# Reshaping a minibinder against an Adhaeribacter NTF2 family protein

The surface this binder covers is mostly a set of strands, bordered by loops and a short stretch of helix, where aromatic and aliphatic side chains lie among charged ones. It belongs to a nuclear transport factor 2 (NTF2) family protein from Adhaeribacter, or possibly to one domain of it. The 77-residue starting binder meets it chiefly through its third helix.

Target sequence: MKSKILLTLFIFFGCVTHLMAQSLDDQSKILQKCIELPALQTHYPRTDNGTLKPLYVMQHAVSFPGNLNVTKNGKPVAFKSKEEVKTNGISAFFLFREFKVTQNSAQVDFAYYYNFQGTYEEFVPVTLELQKTGNTWSITQSKIQEK

Starting binder: NDEAFDEIEDLMSNFSASSFEEMEEYFEEVERRFEEIAEAIENSGSFSEEDRERYESLRHRFEFRKLFLYAFYEDDQ

All structures and all shifts in binding here are computed, and no measurement has confirmed them. Each candidate makes one or more changes to the current lead, the best design so far, and is compared with it.

## R61I

Is R61I a gain or a loss for predicted binding?

Seemingly neither. On the binder's third helix, R61 lies against target F123 and P125 and hydrogen-bonds to the F123 backbone. Isoleucine keeps only the packing on F123, so the hydrogen bond appears dispensable. The starting design remains the current lead.

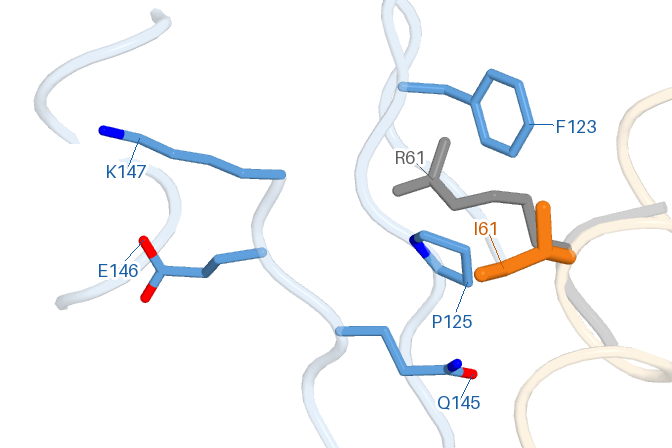
R61I near target F123 and P125, with the old side chain gray, the new one orange and target residues blue. In every panel, a dashed line is a polar contact in that particular model; the text counts only contacts that most of the models share.

## F68T

What would you expect if F68T were applied to the binder?

Expect stronger binding, probably. Midway through the third helix's binding face, F68 rests against target F93, Y113 and F116. Threonine gives up F93, keeps the other two and hydrogen-bonds to target E121. A smaller side chain with a hydroxyl may fit more comfortably among these rings. This becomes the current lead.

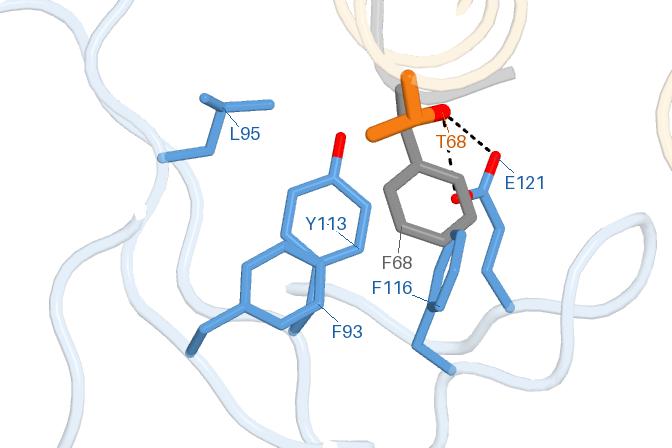
F68T with target F93, L95, Y113, F116 and E121.

## F5L

What is the expected affinity change for F5L?

None to speak of. Neither side chain at this first-helix position makes lasting contact with the target. A few contacts shift elsewhere without net effect, and F5 stays.

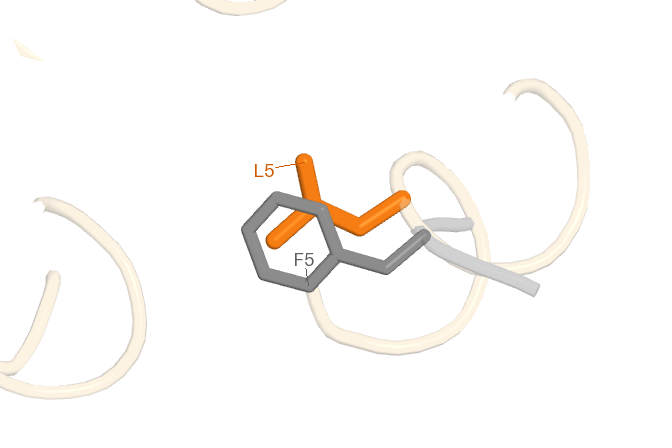
F5L, with no target residue close enough to draw.

## A17V

Does A17V help or hurt in the prediction?

Seemingly it helps, and it joins F68T in the current lead. In a binder loop, A17 has no persistent target contact, and valine only grazes target T119. Elsewhere, binder A71 regains target K82, while binder H60 and F72 lose some packing. These contacts do not explain the gain.

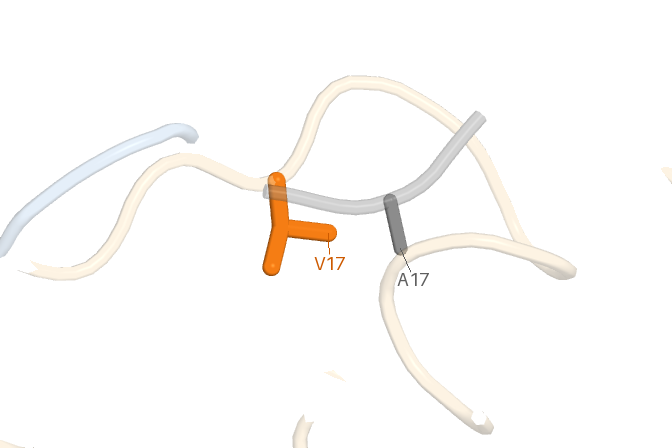
A17V, with no target residue near enough to show.

## F15R + Y70R

What should we expect from F15R + Y70R?

Expect roughly unchanged binding. The binder's loop residue F15 leans on target T119, which arginine merely brushes. Position 70, on the third helix, makes no regular target contact before or after. Neither change is kept.

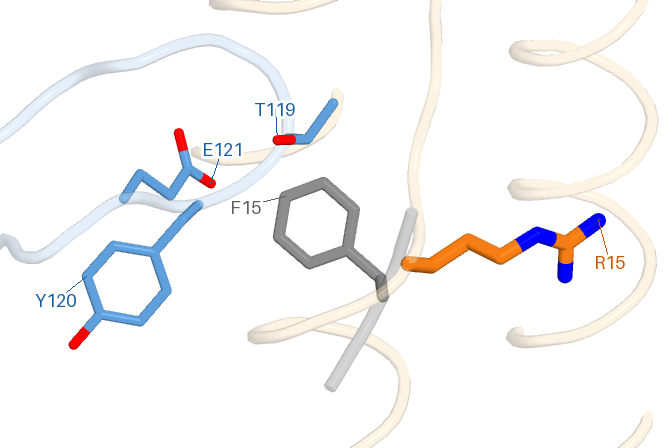
F15R beside target T119, Y120 and E121.

## H60T

How is affinity predicted to respond to H60T?

Hardly at all. The binder's H60, on the third helix, packs against and hydrogen-bonds to target D109 and Q145. Threonine retains only packing with Q145, while binder S57 gains a backbone hydrogen bond to that residue, which may compensate. Histidine stays.

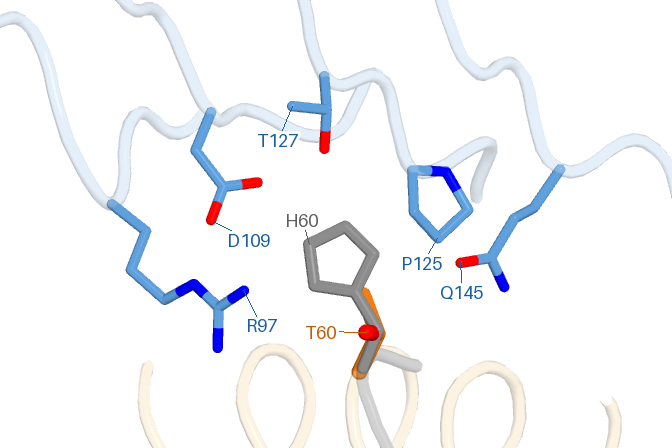
H60T with target R97, D109, P125, T127 and Q145.

## S13E

Would you call S13E a gain or a loss?

A wash, by the prediction. Binder S13, in the first helix, has no stable target contact, whereas glutamate reaches target K147 and forms a salt bridge. Exposed charge pairs often add little because water already satisfies both partners, which may apply here. The change is dropped.

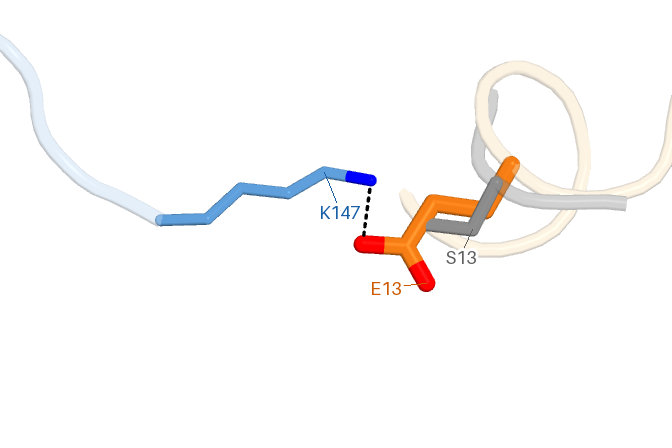
S13E and target K147.

## Y73F

What would you expect of Y73F against this target?

Expect much the same binding. Y73, on the binder's third helix, skims target G118 and T119, and phenylalanine skims only T119. The hydroxyl seems to matter little, and the current lead stands.

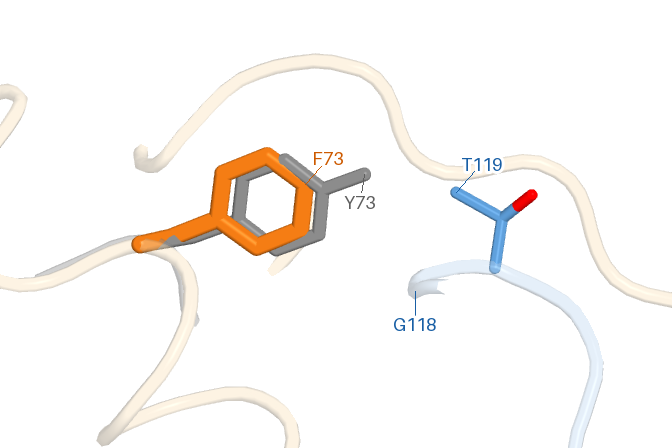
Y73F near target G118 and T119.

## F72K

What is the expected effect of F72K on affinity?

Very little. Late in the binder's third helix, F72 packs against target K86, F116 and G118, with a backbone hydrogen bond to K86. Lysine makes only glancing contact with G118 and T119. The contacts do not explain why so much can be lost so cheaply. F72 stays.

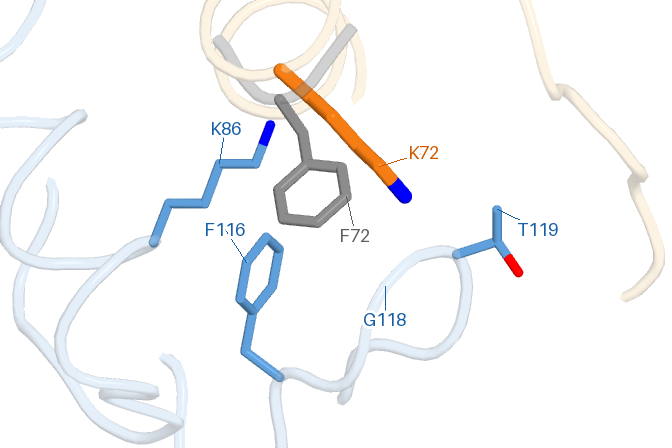
F72K with target K86, F116, G118 and T119.

## F64E

Is F64E a gain or a loss, as modelled?

Seemingly a large loss. The third-helix residue F64 sits among target R97, D109, F110, A111, F123 and P125, with a backbone hydrogen bond to Y113. With glutamate, no reliable bound arrangement emerges. Burying a negative charge in this largely nonpolar pocket, next to D109, is probably too costly. The change is rejected.

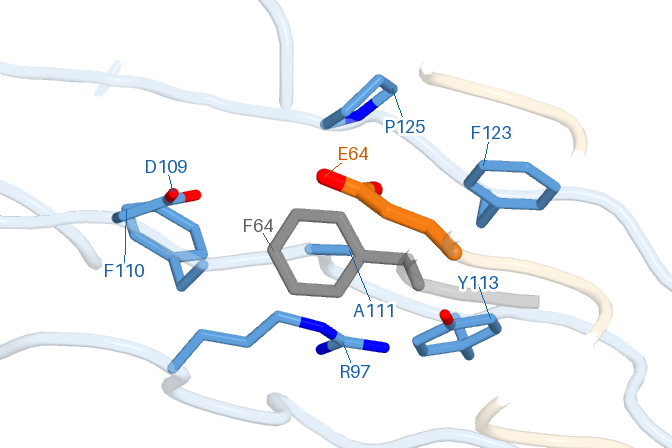
F64E with target R97, D109, F110, A111, Y113, F123 and P125.

## F15Y

What should we expect if the binder carries F15Y?

Expect no real shift in binding. Tyrosine rests on target T119 just as phenylalanine does, so the added hydroxyl appears to offer this loop little. F15 stays.

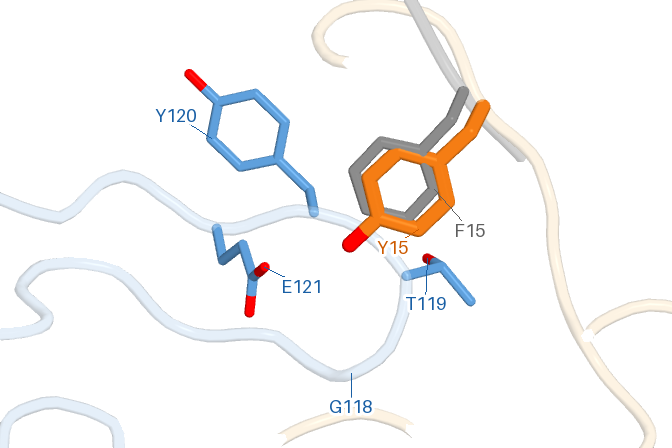
F15Y beside target G118, T119, Y120 and E121.

## L67K

Which way is affinity expected to move with L67K?

Down. On the binder's third helix, L67 nestles against target A61, L95 and R97. Lysine reaches the same residues, but brings a positive charge to a greasy patch beside an arginine. Repulsion and the cost of shedding water are plausible causes. Leucine stays.

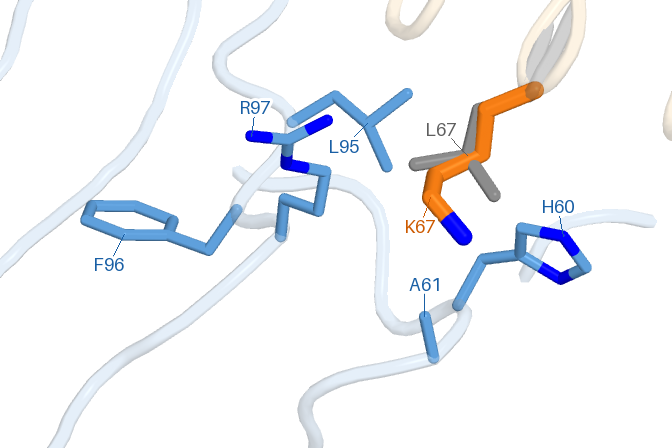
L67K with target H60, A61, L95, F96 and R97.

## A71G

Does A71G count as a predicted gain or loss?

Seemingly a loss. The methyl group of A71, on the binder's third helix, fits against the target's H60 and K82. Glycine hardly reaches these or K86. It also makes helices less stable, so both packing and rigidity may suffer. Alanine stays.

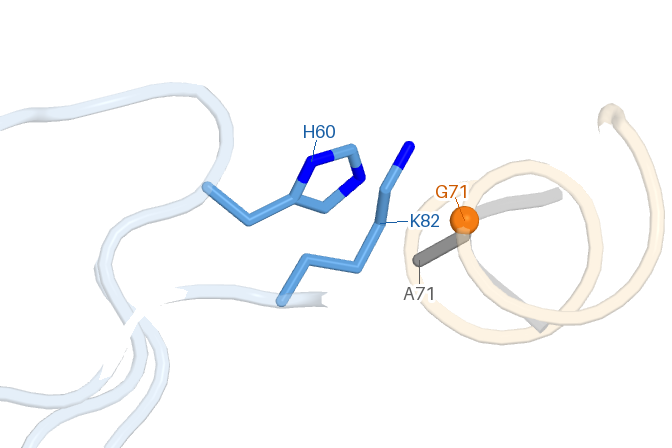
A71G with target H60 and K82.

## R65M

What would you expect from R65M?

Expect about the same binding. The binder's third-helix R65 lies along target E121 and forms a salt bridge with it, while methionine packs against F123 instead. A charge pair seems to be traded evenly for a nonpolar contact. The current lead stands.

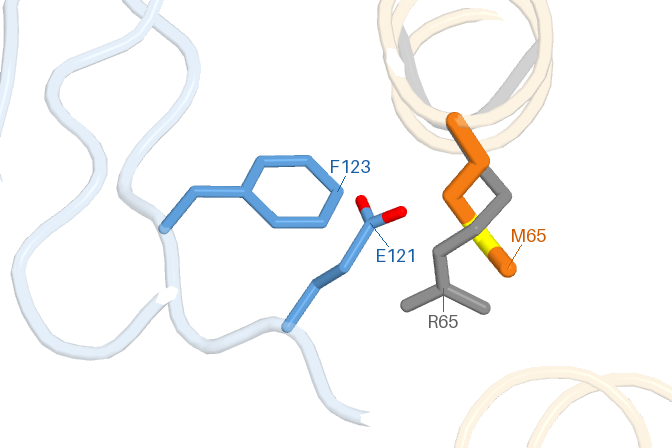
R65M with target E121 and F123.

## R61E

What is the expected affinity change for R61E?

Nothing appreciable. Glutamate keeps the binder's contact with target F123, loses P125 and the hydrogen bond to the F123 backbone, and pairs with target K147. Position 61 thus appears to accept positive, negative or nonpolar side chains, all of which touch F123. Arginine stays.

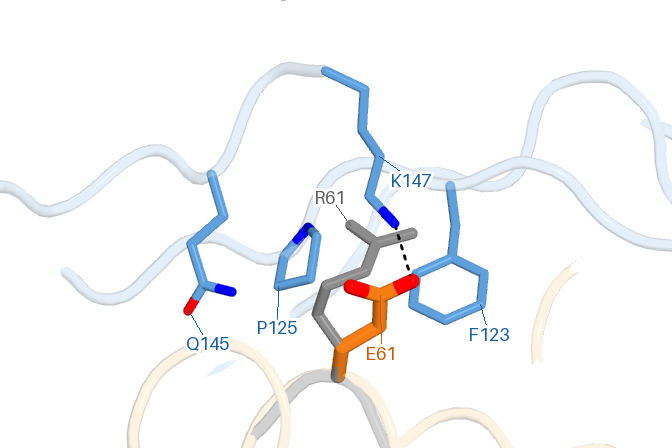
R61E with target F123, P125, Q145 and K147.

## H60Y

Is H60Y a gain or a loss, in your view?

A predicted loss. Where the binder's histidine engages target D109 and Q145, tyrosine also packs against R97 and P125, and hydrogen-bonds to D109 and T127 rather than Q145. Binder E63 loses its contact with target R97. Since threonine is tolerated, the larger ring may crowd the site despite its extra contacts. It is not kept.

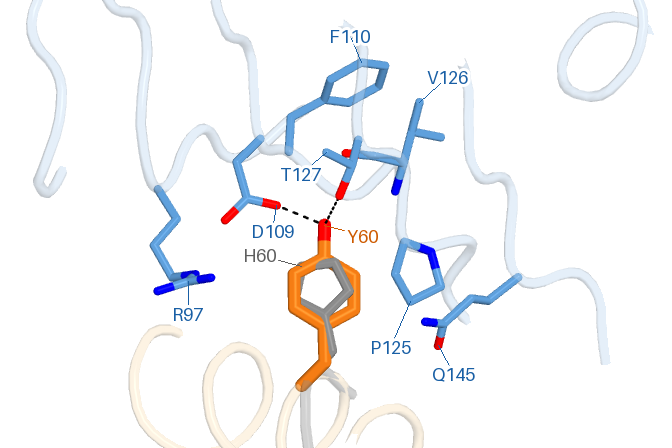
H60Y with target R97, D109, P125, T127 and Q145.

## A71S + E74R

What should we expect with A71S + E74R?

Expect weaker binding, likely. Serine keeps alanine's contact with the target's H60 and adds a hydrogen bond to it, but loses K82. One helical turn along, binder E74 forms a salt bridge with K82, while arginine finds no lasting partner. Losing both links to K82 may be the cause, though neither change is tested alone. Both are dropped.

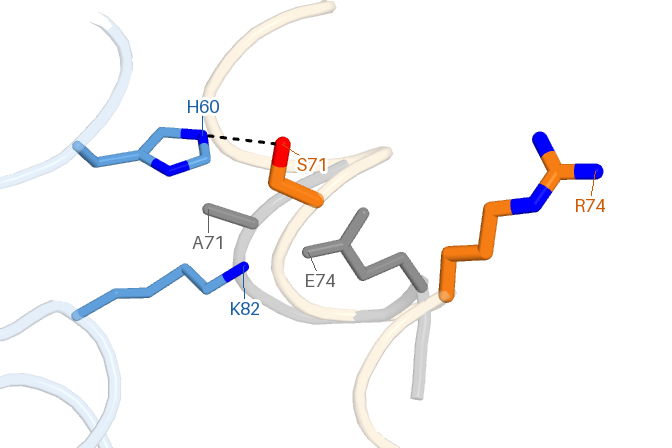
A71S + E74R with target H60 and K82.

## F15Y + S57D

How does expected affinity change with F15Y + S57D?

Not noticeably. Tyrosine keeps the binder loop against target T119 and here hydrogen-bonds to its backbone. On the third helix, S57 hydrogen-bonds to target Q145; aspartate stays against Q145, with a backbone hydrogen bond, and adds a salt bridge to K143. These peripheral polar contacts seem to add little, and neither change is kept.

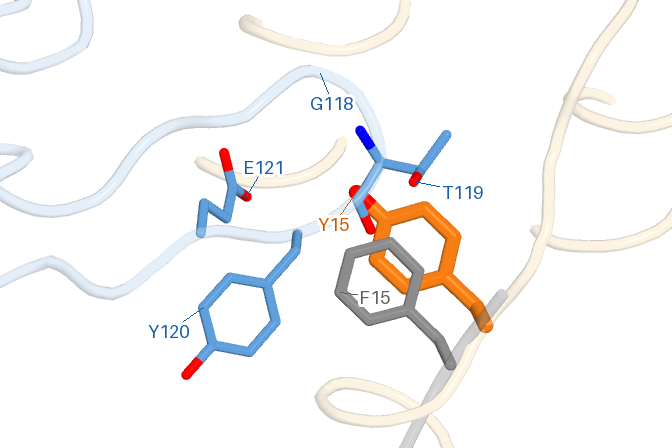
F15Y near target G118, T119, Y120 and E121.

## F64L + R65Y

Is F64L + R65Y a gain or a loss for predicted binding?

Seemingly a gain, and it becomes the current lead. Leucine fills the pocket F64 occupied, keeping target R97, F110, A111, F123 and P125 but losing D109 and the backbone hydrogen bond to Y113. Tyrosine trades the salt bridge with target E121 for packing against T119, Y120 and F123, plus a hydrogen bond to the G118 backbone. Binder M12 and R61 also come to rest on Y120. Wider coverage of this loop may explain the gain, but neither change can be credited alone.

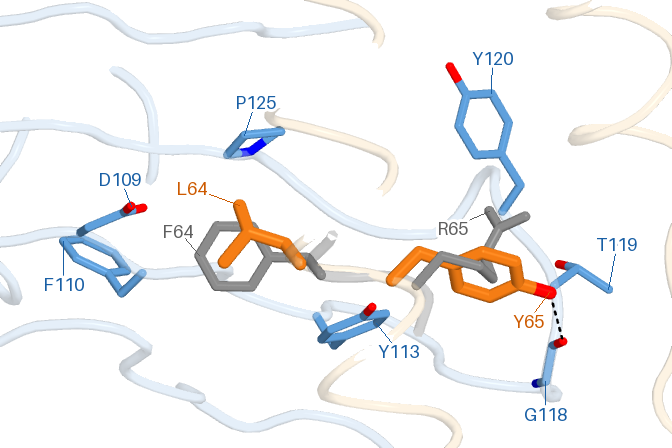
F64L + R65Y with target F110, Y113, G118, T119, Y120 and P125.

## The resulting design

The best design carries A17V + F64L + R65Y + F68T. It is predicted to bind far better than the start, and its interface is modelled with confidence.

Final binder: NDEAFDEIEDLMSNFSVSSFEEMEEYFEEVERRFEEIAEAIENSGSFSEEDRERYESLRHRFELYKLTLYAFYEDDQ

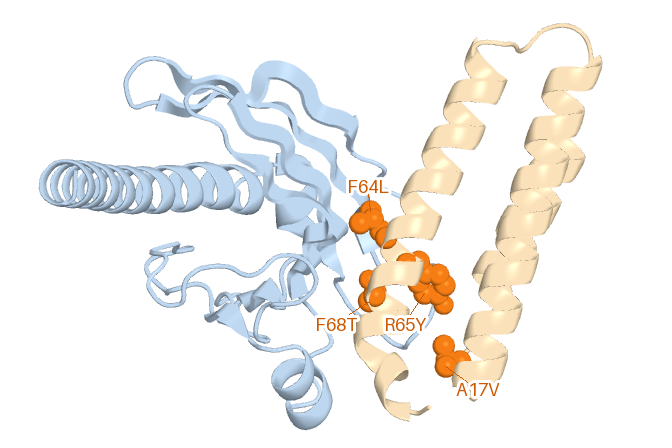
The final complex, target pale blue and binder pale orange, with side chains that differ from the start as orange spheres.

## What this target wants from a binder

The predictions favor a helix with nonpolar side chains at binder positions 64 and 67: leucine or phenylalanine in the pocket by target F110, A111 and F123, and leucine against target L95 and R97. They prefer threonine to phenylalanine at 68, among the target's rings, and alanine at 71, against the target's H60. Tyrosine at 65, spread over the target's G118–Y120 loop, is favored together with L64. Valine at 17 helps for reasons the contacts leave unclear.

Binder position 60 does best with a modest polar side chain, histidine or threonine. Positions 15, 61 and 72 tolerate quite different chemistry, and new salt bridges to target K143 or K147 bring no predicted benefit.

The predictions argue most strongly against glutamate at binder position 64. They also disfavor lysine at 67, glycine at 71, tyrosine at 60, and serine at 71 combined with arginine at 74.